User: Which surface does this antibody Fv cover on the nucleotidyltransferase from Thermoplasmata archaeon HGW-Thermoplasmata-1?

Target: MDTHALIKIKEFKKELEDANVDPDRVVFFGSRTTDNYRDDSDIDLLVVSKKFRGVNVLKRGVMLYKHWNLDYPVDFICLTPEEFNERKNRFSIVSEALVAGVVV

Starting Fv: VH: EVQLLESGGGLVQPGGSLRLSCAASGITSMNKIFFYWVRQAPGKGLEWIGSIIYYRGIVTYYADSAKGRFTISRDNSKNTLYLQMNSLRAEDTAVYYCARYDPGRPTSEWLWGQGTLVTVSS VL: DIQMTQSPSSLSASVGDRVTITCQASESVSSYTLAWYQQKPGKAPKLLIYRASNLQSGVPSRFSGSGSGTDFTLTISSLQPEDFATYYCQQDNSGSDAELTFGGGTKVEIK

Advisor: It covers a helix, the following loop and strand, and the end of another helix. Every structure and binding verdict here comes from computation, with no experiment behind it. HC and LC mark the binder's heavy and light chains, each numbered sequentially; residues without a chain label are the target's. The best design so far is the reference.

User: What does HC Y55E/R56Y with LC V29Y do? HC Y55 lies against G61, V62, Y65 and F76, HC R56 pairs with D75, and LC V29 grazes D18.

Advisor: It is predicted to weaken binding sharply, leaving no reliable pose. Putting a charge on a hydrophobic patch while removing a salt bridge may be responsible.

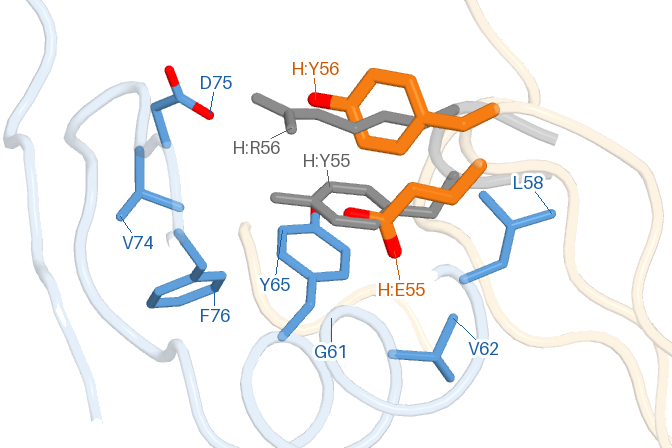
HC Y55E/R56Y overlaid on the reference pose near Y65 and D75, with old side chains gray, new ones orange and target residues blue. Only one of the repeated predictions is pictured each time, with dashes for its possible hydrogen bonds; the text goes by what most predictions agree on, which may be fewer bonds.

User: And HC Y55F/Y101N/G104R? HC Y55 covers that patch, HC Y101 brushes K66, and HC G104 skims Y65, W68, L70 and D71.

Advisor: Predicted binding is much weaker, and the start remains the reference. Without a dependable pose, no single mutation can be blamed.

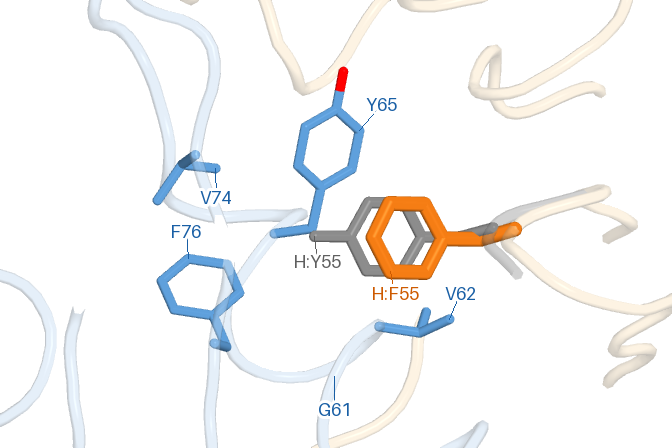
HC Y55F overlaid on the reference pose near Y65 and F76.

User: What about HC G104R with LC A98N? The glycine lightly touches Y65 and the D71 loop, and the alanine K66.

Advisor: This is predicted to strengthen binding and becomes the reference. HC R104 rests on Y65 and makes a backbone hydrogen bond with D71, while LC N98 hydrogen-bonds to K66. Both longer side chains probably help by reaching underused surface.

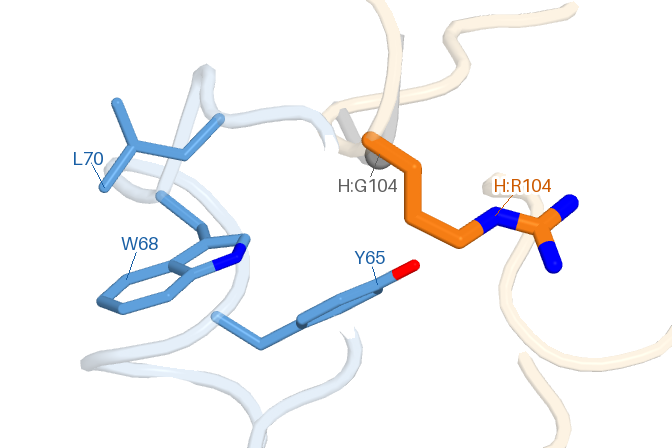
HC G104R with Y65, W68 and L70.

User: How does HC Y55F with LC S96P fare? The tyrosine now also bonds to the V74 backbone, and the serine grazes V55 and K59.

Advisor: Modelled binding strengthens, so both carry forward. HC F55 keeps G61, Y65 and F76 without that bond, LC P96 meets V55 and M63, and LC N93 gains a backbone bond to K66. Better nonpolar packing may explain it. With both its partners now accepted, HC Y101N becomes the likeliest cause of the earlier loss.

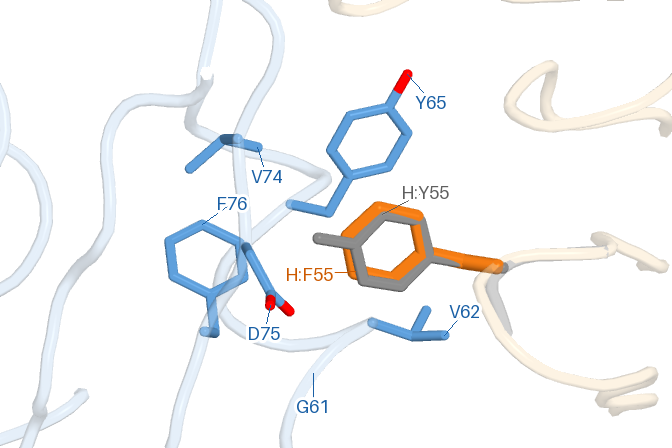
HC Y55F with Y65, V74 and F76.

User: What of HC K32R/R105N? HC K32 holds Y65 through packing and a backbone bond; HC R105 has no lasting contact.

Advisor: Predicted binding is about the same, so the reference stands. HC R32 adds a bond to the V74 backbone and HC R104 pairs with D71, but these contacts bring no clear benefit.

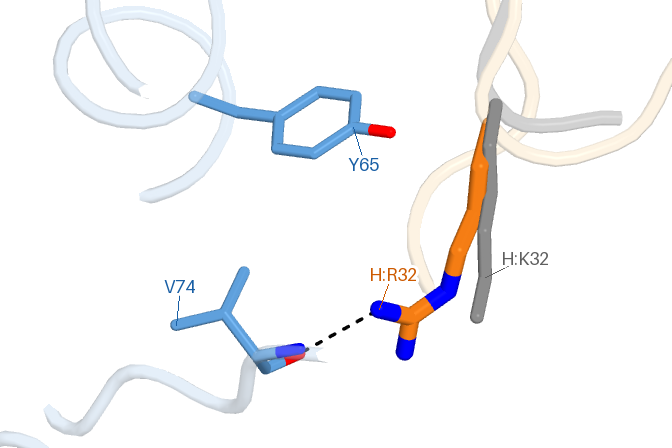
HC K32R with Y65 and V74.

User: And HC V59P with LC S94P/N98Y? HC V59 touches L58, K59 and V62, while LC S94 bonds to H67 and LC N98 to K66.

Advisor: A large weakening is predicted, with no trustworthy pose. The prolines may distort their loops, and two small hydrogen-bonding side chains disappear at once.

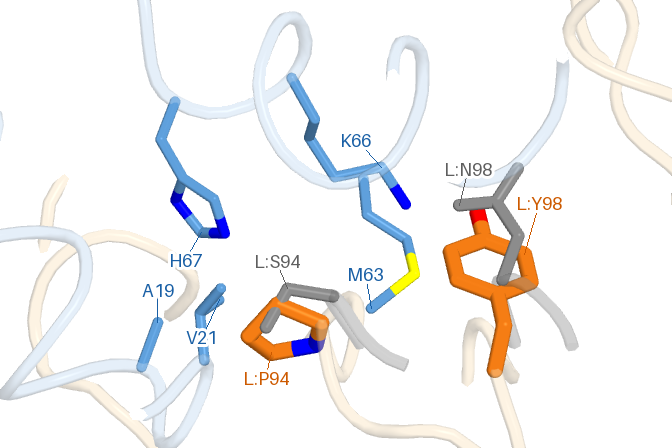
LC S94P/N98Y overlaid on the reference pose near K66 and H67.

User: What happens with HC K32R/R105N plus LC S31R? HC K32 contacts Y65; the other two have no steady partner.

Advisor: The variant is predicted to strengthen binding and is the new reference. HC R32 again reaches V74, and HC R104 pairs with D71 and bonds to the Y72 backbone. LC S31R alone separates this from the neutral pair, yet makes no steady contact. Its effect may be indirect, perhaps attraction to the acidic E15 and D18.

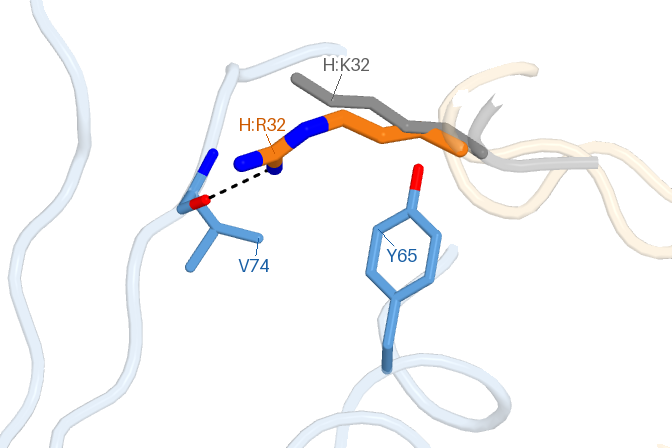
HC K32R with Y65 and V74.

User: How about LC S28D/R51F? LC S28 has a backbone bond to N20, and LC R51 leans on N69.

Advisor: Binding is predicted to weaken greatly, and the pose becomes uncertain. Phenylalanine may suit this polar edge poorly, and both mutations make the binder less positive near acidic residues.

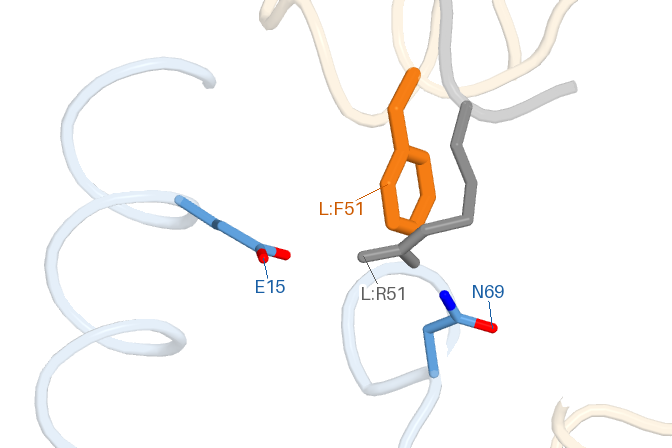
LC R51F overlaid on the reference pose near E15 and N69.

User: And LC T33S/N98W? The threonine brushes H67, and the asparagine bonds to K66.

Advisor: Computed binding weakens. LC S33 still brushes H67, but LC W98 lies against K66 without a hydrogen bond, and HC bonds to V74 and N69 vanish. The bulky ring may shift the fit.

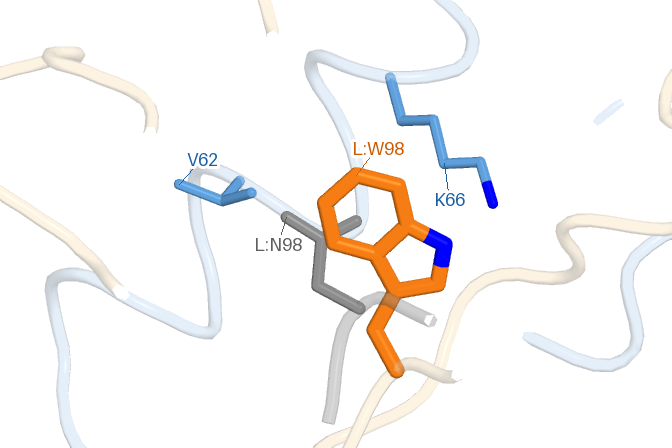
LC N98W with V62 and K66.

User: What about HC F55Y/P106K with LC S94D? HC F55 covers the hydrophobic patch, HC P106 touches D71, and LC S94 contacts K66 and H67.

Advisor: This is predicted to weaken binding. HC Y55 bonds to the F76 backbone and LC D94 keeps H67, but HC K106 leaves D71 and HC R32 loses its bonds to Y65 and V74. Those losses plausibly outweigh the gains.

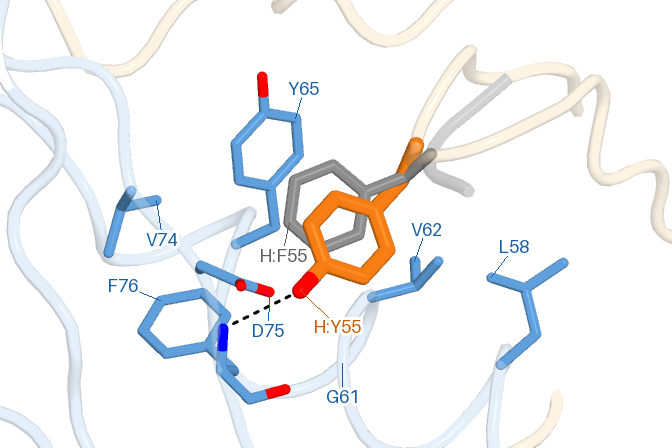
HC F55Y with L58, Y65 and F76.

User: How does HC R56G/T60D with LC R51K compare? HC R56 pairs with D75, HC T60 grazes K59, and LC R51 touches N69.

Advisor: Predicted binding holds level, and the reference stays. The salt bridges to D75 and D71 go, while LC K51 forms one with E15, possibly compensating.

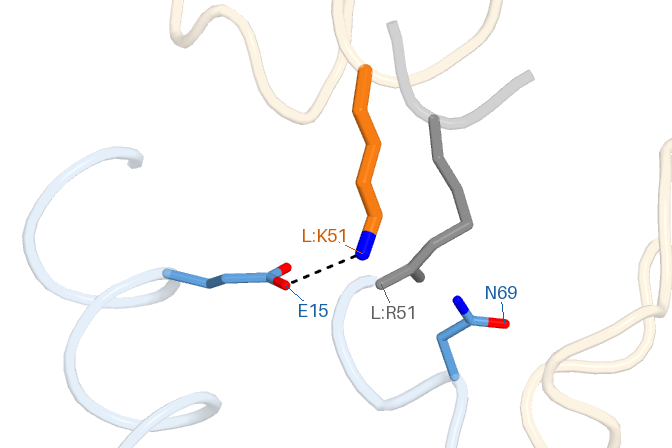
LC R51K with E15 and N69.

User: And HC F55A/R56F/T60K? These positions meet the hydrophobic patch, D75 and, faintly, K59.

Advisor: Far weaker binding is predicted, with no credible pose. Since the previous variant tolerates losing the D75 bridge, removing the HC F55 ring is the leading suspect, though it is not isolated.

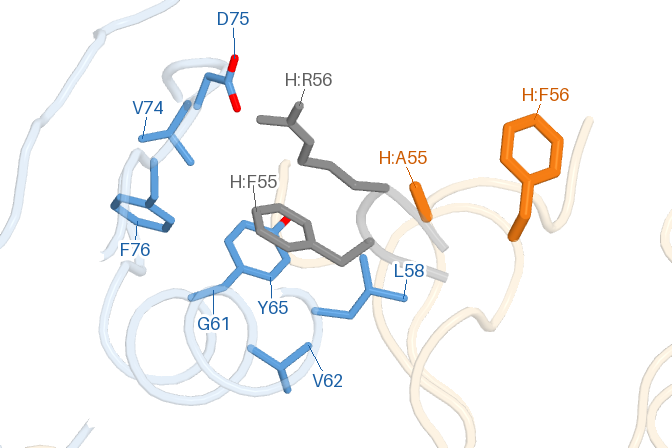
HC F55A/R56F overlaid on the reference pose near Y65, D75 and F76.

User: What does HC I53F with LC Y32V/T33N do? HC I53 sits on V62 and Y65, LC Y32 on E15, and LC T33 skims H67.

Advisor: It is expected to weaken binding. The new residues keep those partners, but HC F55 loses G61 and V62, and HC R32 its bond to Y65. The added ring may crowd its neighbours.

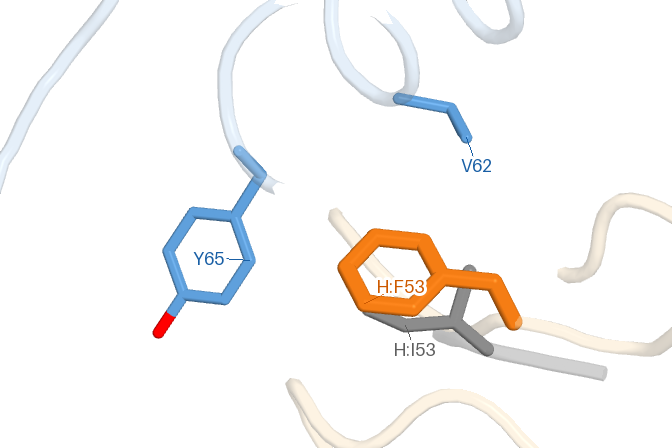
HC I53F with V62 and Y65.

User: And HC Y101R with LC E27G? The tyrosine grazes K66 and N69; the glutamate has no stable contact.

Advisor: Modelled binding is essentially unchanged, so neither is kept. HC R101 bonds to the K66 and W68 backbones, but lost bonds to N69 and N20 may cancel that gain.

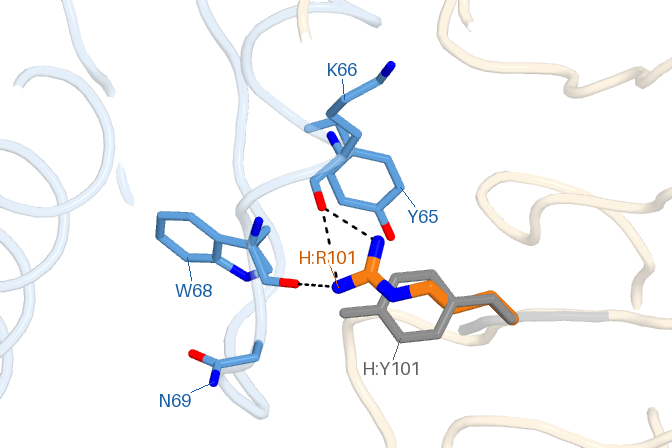
HC Y101R with K66, W68 and N69.

User: What of HC N105T with LC N98W? HC N105 brushes N69, and LC N98 bonds to K66.

Advisor: The prediction is weaker binding. HC T105 has no steady contact, LC W98 trades the hydrogen bond for packing against V62 and K66, and HC R104 loses its D71 bridge and Y72 bond. Both tryptophan variants fall behind, suggesting the ring fits poorly.

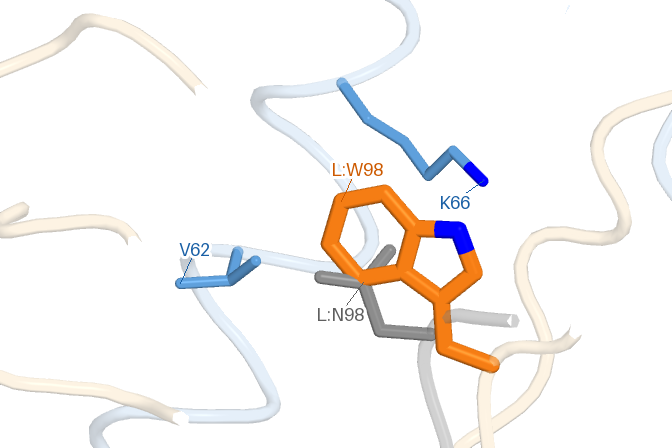
LC N98W with V62 and K66.

User: How about LC S28D/P96R/N98S? These positions contact N20, V55 and K66, respectively.

Advisor: Little change in binding is predicted, and the reference remains. LC D28 loses N20, LC R96 keeps V55 and bonds to the R53 backbone, and LC S98 still bonds to K66, where a small polar partner seems sufficient. Tolerance of LC S28D here also points toward LC R51F in their earlier pairing.

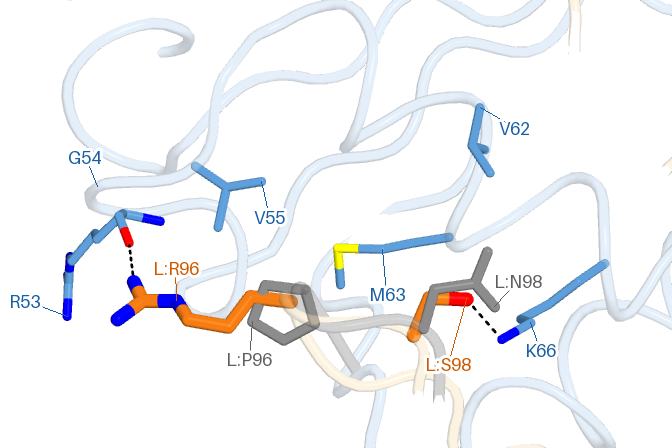
LC P96R/N98S with R53, V55 and K66.

User: And LC S28A/T33E? The serine bonds to N20, and the threonine lightly touches H67.

Advisor: This pair is predicted to weaken binding. LC E33 gains a hydrogen bond to H67, but LC A28 loses N20, and HC R104 loses its D71 bridge and Y72 contacts. The new bond apparently cannot repay those losses.

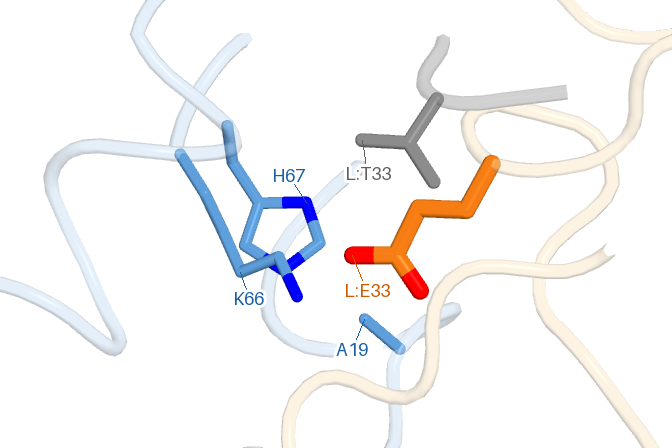
LC T33E with A19, K66 and H67.

User: Which design is best overall?

Advisor: The one carrying HC K32R/Y55F/G104R/R105N and LC S31R/S96P/A98N. It is predicted to bind far more strongly than the start, with a confidently modelled interface.

Its sequence: VH: EVQLLESGGGLVQPGGSLRLSCAASGITSMNRIFFYWVRQAPGKGLEWIGSIIYFRGIVTYYADSAKGRFTISRDNSKNTLYLQMNSLRAEDTAVYYCARYDPRNPTSEWLWGQGTLVTVSS VL: DIQMTQSPSSLSASVGDRVTITCQASESVSRYTLAWYQQKPGKAPKLLIYRASNLQSGVPSRFSGSGSGTDFTLTISSLQPEDFATYYCQQDNSGPDNELTFGGGTKVEIK

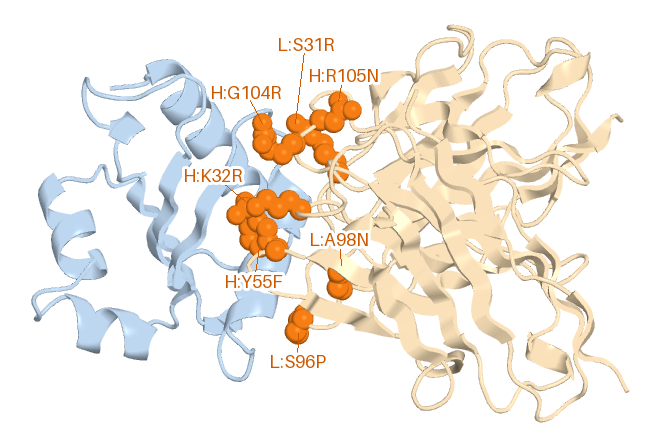
The final complex, with the target pale blue, the binder pale orange and mutated side chains as orange spheres.

User: What does this target want from a binder?

Advisor: The predictions favor a hydrophobic core over V62, Y65 and F76, with an aromatic ring at HC 55 supported by HC F34, HC I53, HC V59 and HC Y61. Around it, they favor arginines at HC 32 and HC 104 reaching exposed backbone and D71, with HC P103 and HC P106 against the same loop. K66 suits the acidic LC D92 and a small hydrogen-bonding residue at LC 98, while LC S94 serves H67 and LC P96 covers V55. Arginine at LC 31 appears to help indirectly.

They disfavor losing the ring at HC 55, adding aromatic bulk at HC 53 or LC 98, replacing the positive LC 51 with phenylalanine, and placing proline at HC 59 and LC 94. These mutations all come in combinations, so each warning is an inference. Above all, the predictions favor new contacts that leave the existing ones intact.